Mutational analysis of a minibinder against a Thermococcus DUF835 protein

The site on this DUF835 domain-containing protein, from an unclassified Thermococcus, posed a problem of mixed chemistry. Its largely helical surface placed aromatic and aliphatic side chains among charged and polar ones, so a binder had to cover nonpolar patches while accommodating groups that otherwise interact with water. Nothing was measured experimentally, and all structures and changes in binding described here were computed.

Target sequence: MREILVHYELVPVVELRGDGGNERITPGLYIVTVKNAVPLLKRFLAGRAVAIISRTPPEFFRTTLGIEKTPVIWLTSVGGKDTVHPRRLEYLTHLLVQFMRKSEAEKVIYLDGVEYLMTENGFIPVFKFLAYLKDHAVMNNTIILVPIDPKSIGEREFRLLSREFETIGDD

Starting minibinder, 74 residues: MTLKEELEELEKIHHELIEILNDIAEELEEEEEDEEAQEIADIIQEKMGEATKGYFKIADLLEKLIKEEEEEEE

Here is the predicted structure of the unmutated complex.
Amino acid sequence: MREILVHYELVPVVELRGDGGNERITPGLYIVTVKNAVPLLKRFLAGRAVAIISRTPPEFFRTTLGIEKTPVIWLTSVGGKDTVHPRRLEYLTHLLVQFMRKSEAEKVIYLDGVEYLMTENGFIPVFKFLAYLKDHAVMNNTIILVPIDPKSIGEREFRLLSREFETIGDD
Amino acid sequence: MTLKEELEELEKIHHELIEILNDIAEELEEEEEDEEAQEIADIIQEKMGEATKGYFKIADLLEKLIKEEEEEEE
């Protein structure tokens, strides 16, 4: 049995830190086009269980956001604690949907690194992955924030994403 | 055992299945020069996705039924 991998569950925990906001939007999945999406994430933290998926190691988020118990998955091909290989879309799907279903609490998921997922899996598989997550977010009182730099993907691909998913960001 | 309790148990079994399948796939992918191992890992990935979608569809339907029954008992 591999204790490092077998026991990784995304446990919903509401942290009572007072520096986040409690902004309300309709549950679902939202493309975030601003280059610094962390201030936007902070607007949704209060009263919500949080999960973070990123290409950046977990220590960054714990320091920057002042969160200590929030699950953070590091997307990397280097194995280790709290990691998921970017080719593991199906495993990531399992973890995120389970997180969304595990509690009646309001939830926010910060899903960074979608360009990396696209590089490893192709656009179509990742588009379907996001659509599936959106359906479960709607069903489970969850807001999923997906930072994407429009310049980092093709114009056609971004147009398709924007057609399916609402975009938000600071003007 | 109630339907609600059976669904909770099924969730635990599903999670264990996915964890084990992922562990096996990762072990096989570490054998980079073993073509057969890579092919099996790819199949495991595909089957994990099918199982996950099937399970959550079943879970969604059963939760809806359980909630409807609880409302009728009130």

In the starting model, binder helix 1 lay against target Y91, H94 and Q98 and reached the loop residue R88. Helix 2 extended across the target from E90 to R101, also touching Y132 and M139. Each round mutated the best binder so far, called the parent.

Round 1 introduced E26D/E63D, and predicted binding was stronger. Binder E26 in helix 1 had only rested against target R88, whereas D26 formed a salt bridge with it. In helix 2, D63 preserved the bridge to target R101, and binder Q45 gained contact with target R88. The shorter acid at position 26 probably placed its charge better, although the mutations were not tested separately. Both were carried forward.

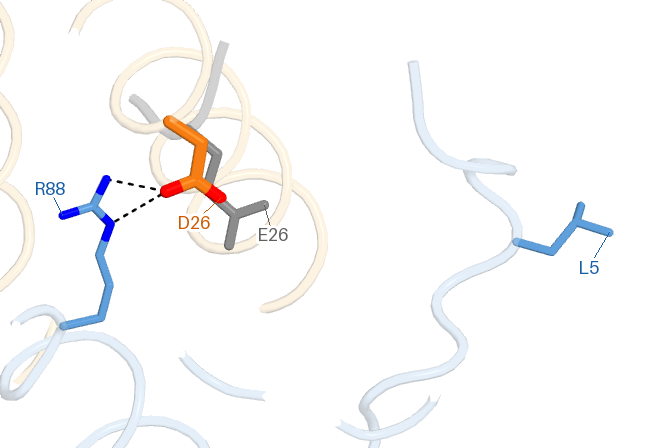
E26D is shown with target L5 and R88, with the old side chain in gray, the new one in orange and target residues in blue. Each close-up shows one of several predicted models, with close polar atoms joined by dashes; the discussion ignores those that don't recur across predictions.

In round 2, D26E/D63R made predicted binding far weaker. The parent's aspartates had paired with target R88 and R101, but the variant could not be placed reliably on the target. An arginine facing R101 would plausibly repel it, and reverting position 26 may have added to the loss.

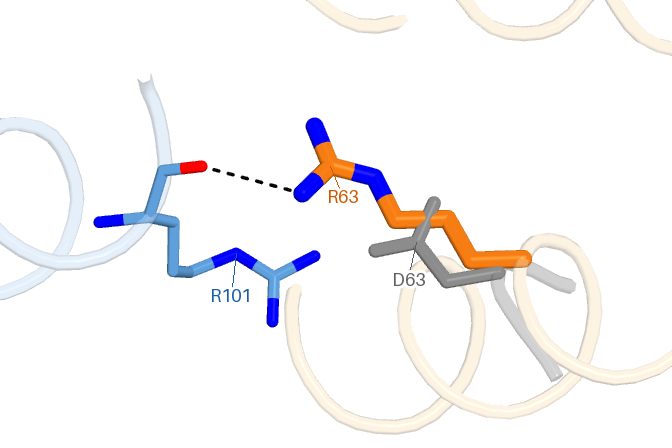
D63R is shown beside target R101.

Round 3 tested A25I alone, which was superior by the score. The alanine in helix 1 had scarcely reached target R88, while isoleucine packed against it. Arginine offers a hydrocarbon stem as well as a charge, and the larger side chain probably covered more of that surface. This design became the parent.

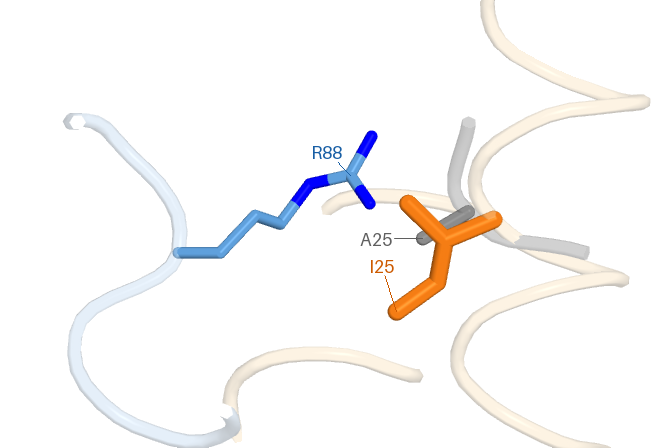
A25I is shown beside target R88.

The round 4 variant, D23V/A59Y, was expected to be a much weaker binder. Binder D23 had contacted target I4, and binder A59 had grazed target R101. No dependable bound arrangement emerged for the variant, so crowding by the bulky tyrosine remained only a possible explanation.

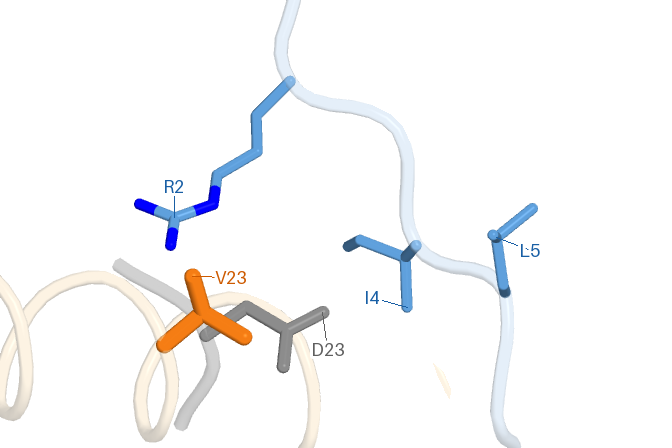
D23V is shown with target R2, I4 and L5.

E6K, in round 5, left predicted binding essentially unchanged. Neither side chain made a lasting target contact from this early position in helix 1, consistent with its tolerance of charge reversal. The mutation was not kept.

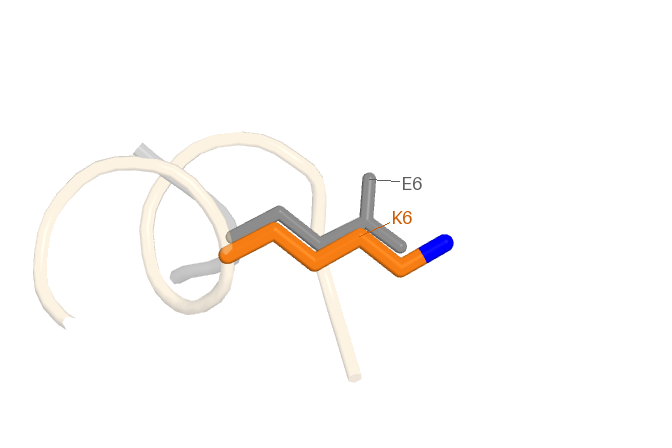
E6K is shown, with no target residue near enough to be drawn.

Round 6 combined I20V/F56L and was far inferior by the score. Binder position 20 gained only a glancing contact with target L5. Binder F56 in helix 2 had lain against target V97, Q98 and R101, and leucine no longer reached Q98. Elsewhere, binder Q45 lost a hydrogen bond to target E90, while binder T52 and D60 lost contact with target H94 and M139, respectively. Removing the ring may therefore have altered the seating of the whole helix.

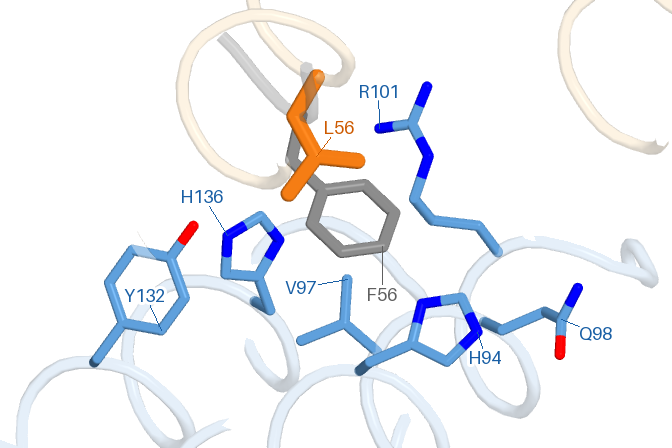
F56L is shown with target H94, V97, Q98, R101, Y132 and H136.

With D26E/F56L in round 7, predicted binding was again much weaker. The modelled complex was too uncertain for contacts to be assigned. The mutations altered both the acid paired with target R88 and the ring covering target V97, so they may have loosened both helices at once.

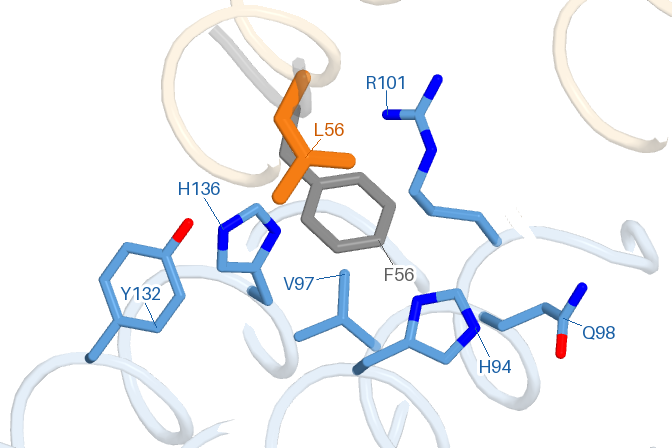
F56L is shown among target residues including V97, Q98 and R101.

Round 8 tried E19R/D60T, which was far inferior by the score. In the parent, binder E19 had packed against and hydrogen-bonded to target Y91, while binder D60 had bridged to target R101 and touched M139. The variant had no trustworthy docked position. Removing two acids and adding a positive charge plausibly suited this arginine-bearing site poorly.

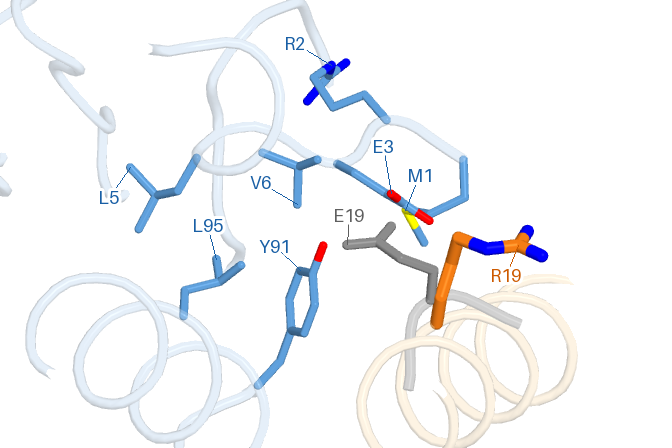
E19R is shown with target residues including L5, V6, Y91 and L95.

The single mutation I18L in round 9 gave much weaker predicted binding. Leucine in helix 1 still contacted target Y91 and H94, as isoleucine had, but binder M48 lost its contact with target E90. Moving the side-chain branch may have disturbed a close fit, although the contacts did not fully explain so large an effect.

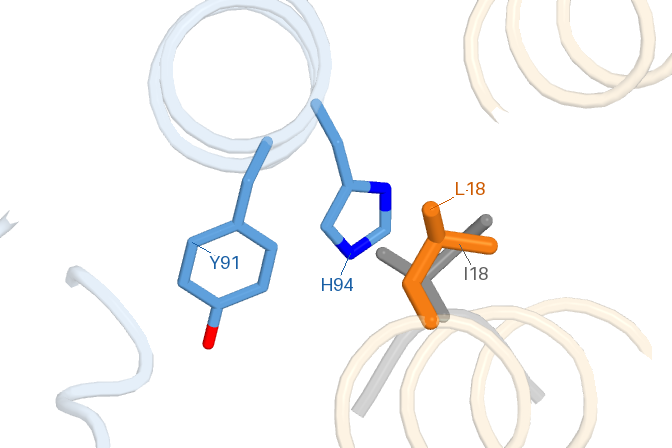
I18L is shown against target Y91 and H94.

In round 10, E19V/D23S was about equal to the parent by the score. Binder V19 gave up the interactions with target Y91 and leaned on target L5, while binder S23 lost the contact with target I4. New nonpolar packing may have offset these losses, and the hydrogen bond from position 19 appeared dispensable. The parent was retained.

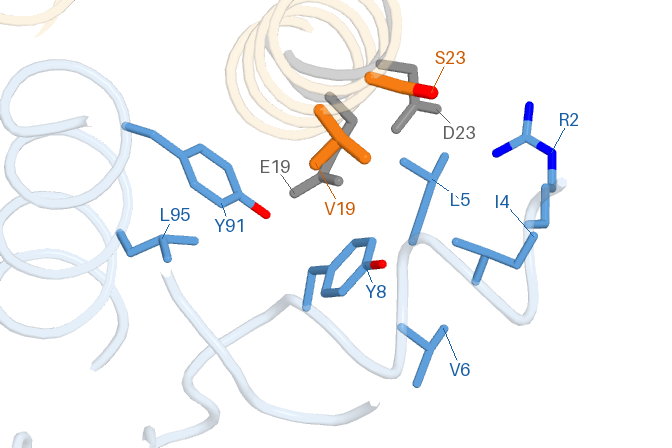
E19V/D23S is shown with target residues including I4, L5 and Y91.

H15N/F56W, in round 11, was expected to be a far weaker binder. Binder H15 had touched target E9 and both packed against and hydrogen-bonded to H94 and Q98; asparagine kept only the Q98 bond. Binder W56 contacted the same target residues as phenylalanine. Either the lost histidine contacts or a poor fit of the larger ring could have been responsible.

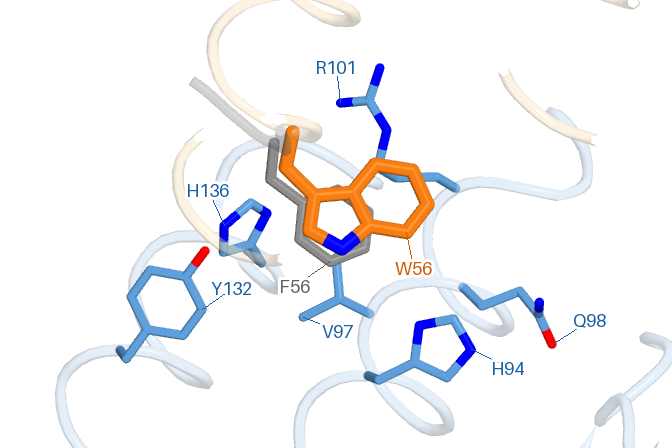
F56W is shown with target H94, V97, Q98, R101, Y132 and H136.

Round 12 introduced T52V/E69Q, and predicted binding became stronger. In helix 2, position 52 packed against target H94 before and after, while position 69 made no persistent target contact. Replacing a hydroxyl with a methyl preserved shape and may have lowered the cost of burial against the histidine ring, though this mutation was not isolated. Both entered the parent.

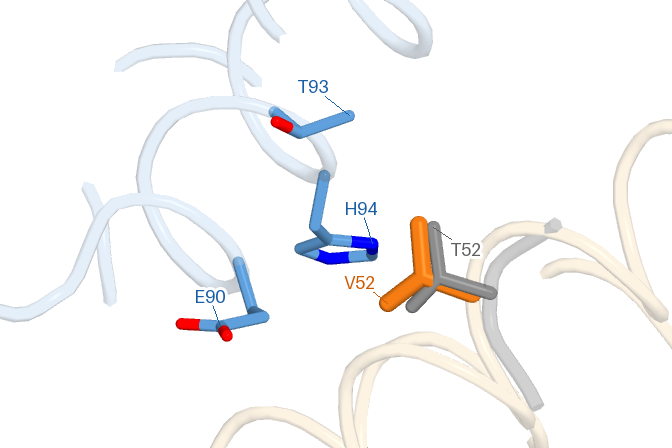
T52V is shown with target E90, T93 and H94.

D26W, in round 13, was inferior by the score. Tryptophan reached target G79 and H85, but the salt bridge to target R88 disappeared, as did the packing of binder I25 on that arginine. The new contacts apparently did not repay those losses.

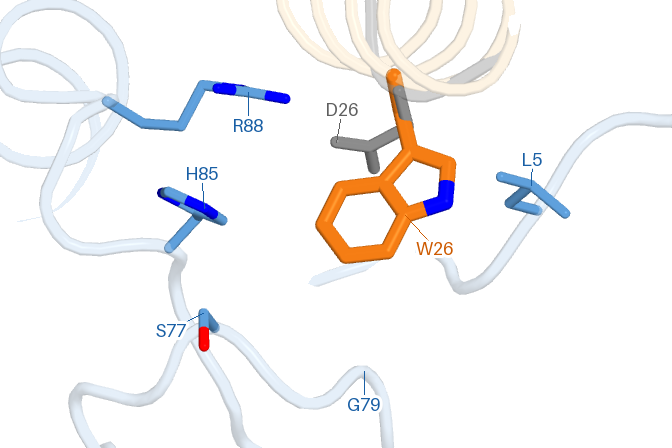
D26W is shown with target L5, S77, G79, H85 and R88.

For E19K/D63N in round 14, predicted binding was far weaker. Binder K19 lost the hydrogen bond to target Y91 and only brushed target L5, Y8 and Y91. Neutral binder N63 retained a marginal contact with target R101 in place of the salt bridge, and binder M48 separated from target Y91. As in round 8, a shift toward positive charge at the interface was a likely cause.

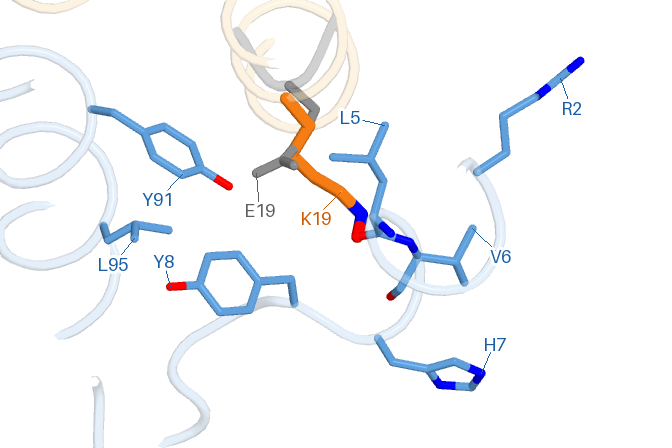
E19K is shown with target residues including L5, Y8 and Y91.

The round 15 variant, L7H/H15N, was expected to be a stronger binder. Binder position 7, previously without a steady contact, now lightly touched target R101, and binder N15 again kept only the hydrogen bond to target Q98. These contacts did not explain the gain. However, the presence of H15N in an improved design suggested that F56W had been the main liability in round 11. Both L7H and H15N were carried forward.

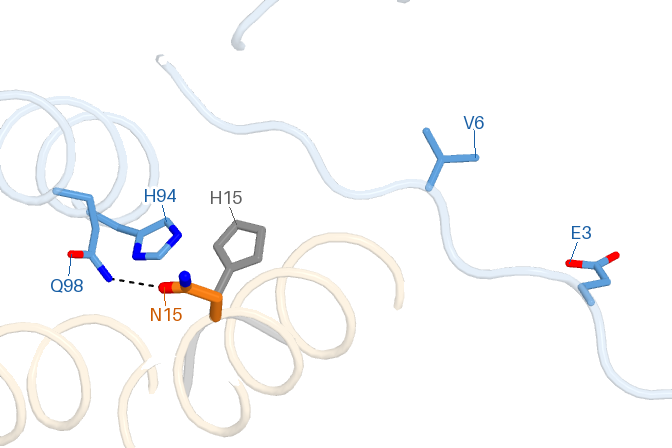
H15N is shown with target E3, V6, H94 and Q98.

Round 16 tested E16A/E35P, with no appreciable change in predicted binding. Neither binder glutamate had engaged the target steadily. Binder A16 picked up a contact with target M1, whereas P35 gained none, suggesting that both positions were peripheral. Neither mutation was adopted.

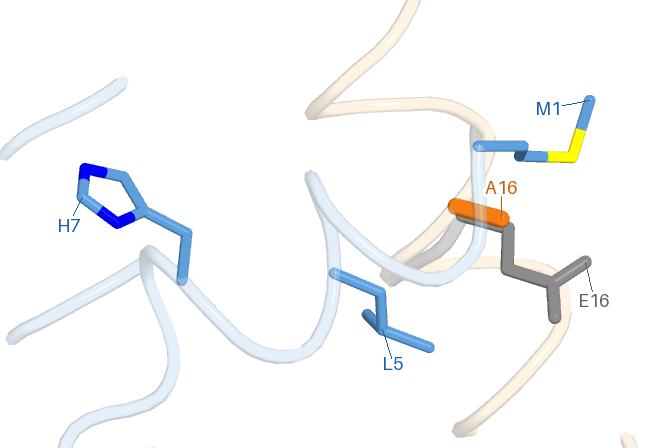
E16A is shown with target M1, L5 and H7.

In round 17, Y55M/F56H was inferior by the score. Binder position 55 lost a faint contact with target Q98. Binder H56 kept target V97, met H136 and hydrogen-bonded to Y132, but gave up the phenylalanine's packing on target H94, Q98 and R101. Binder M48 also lost contact with target R88. The more polar ring seemed to favor a different patch at the expense of the original one.

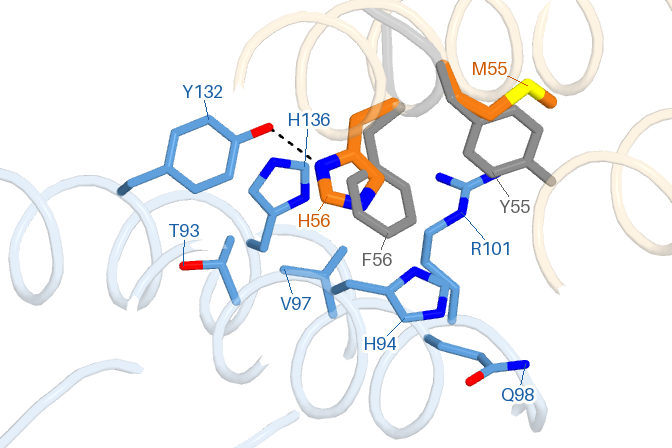
Y55M/F56H is shown with target residues including H94, V97, Q98, R101, Y132 and H136.

The best design was therefore that of round 15, carrying L7H/H15N/A25I/E26D/T52V/E63D/E69Q. It was expected to be a much stronger binder than the starting design, and its interface was modelled with confidence.

Final sequence: MTLKEEHEELEKIHNELIEILNDIIDELEEEEEDEEAQEIADIIQEKMGEAVKGYFKIADLLDKLIKEQEEEEE

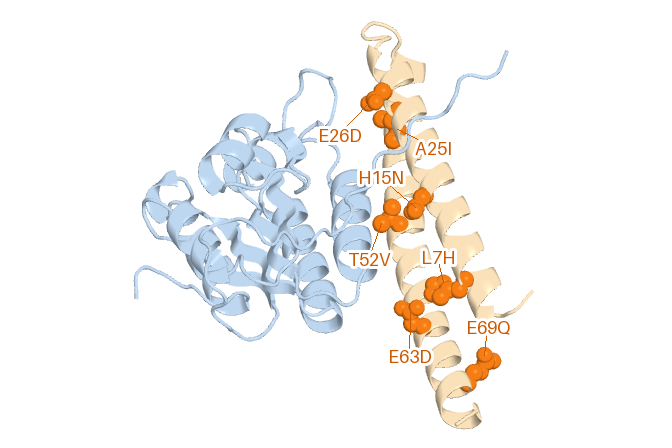
The final complex is shown with the target in pale blue, the binder in pale orange and side chains that differ from the start as orange spheres.

Overall, the predictions favored a closely fitted nonpolar center flanked by acids. Binder I18, M48, V52 and F56 covered the target helix from E90 to R101, supported by hydrogen bonds from binder N15, E19 and Q45 and by binder K53 against target Y132. At one end, target R88 was best served by a short acid at binder position 26 and a branched hydrophobic residue at 25, alongside binder N22 and E29. At the other, target R101 paired with binder D60 and D63. The predictions disfavored leucine at binder position 18 and tryptophan at 26, each tested alone. On the less direct evidence of paired mutations, they also argued against replacing F56 with leucine, tryptophan or histidine, placing a positive charge at 19, or removing the acid at 60 or 63.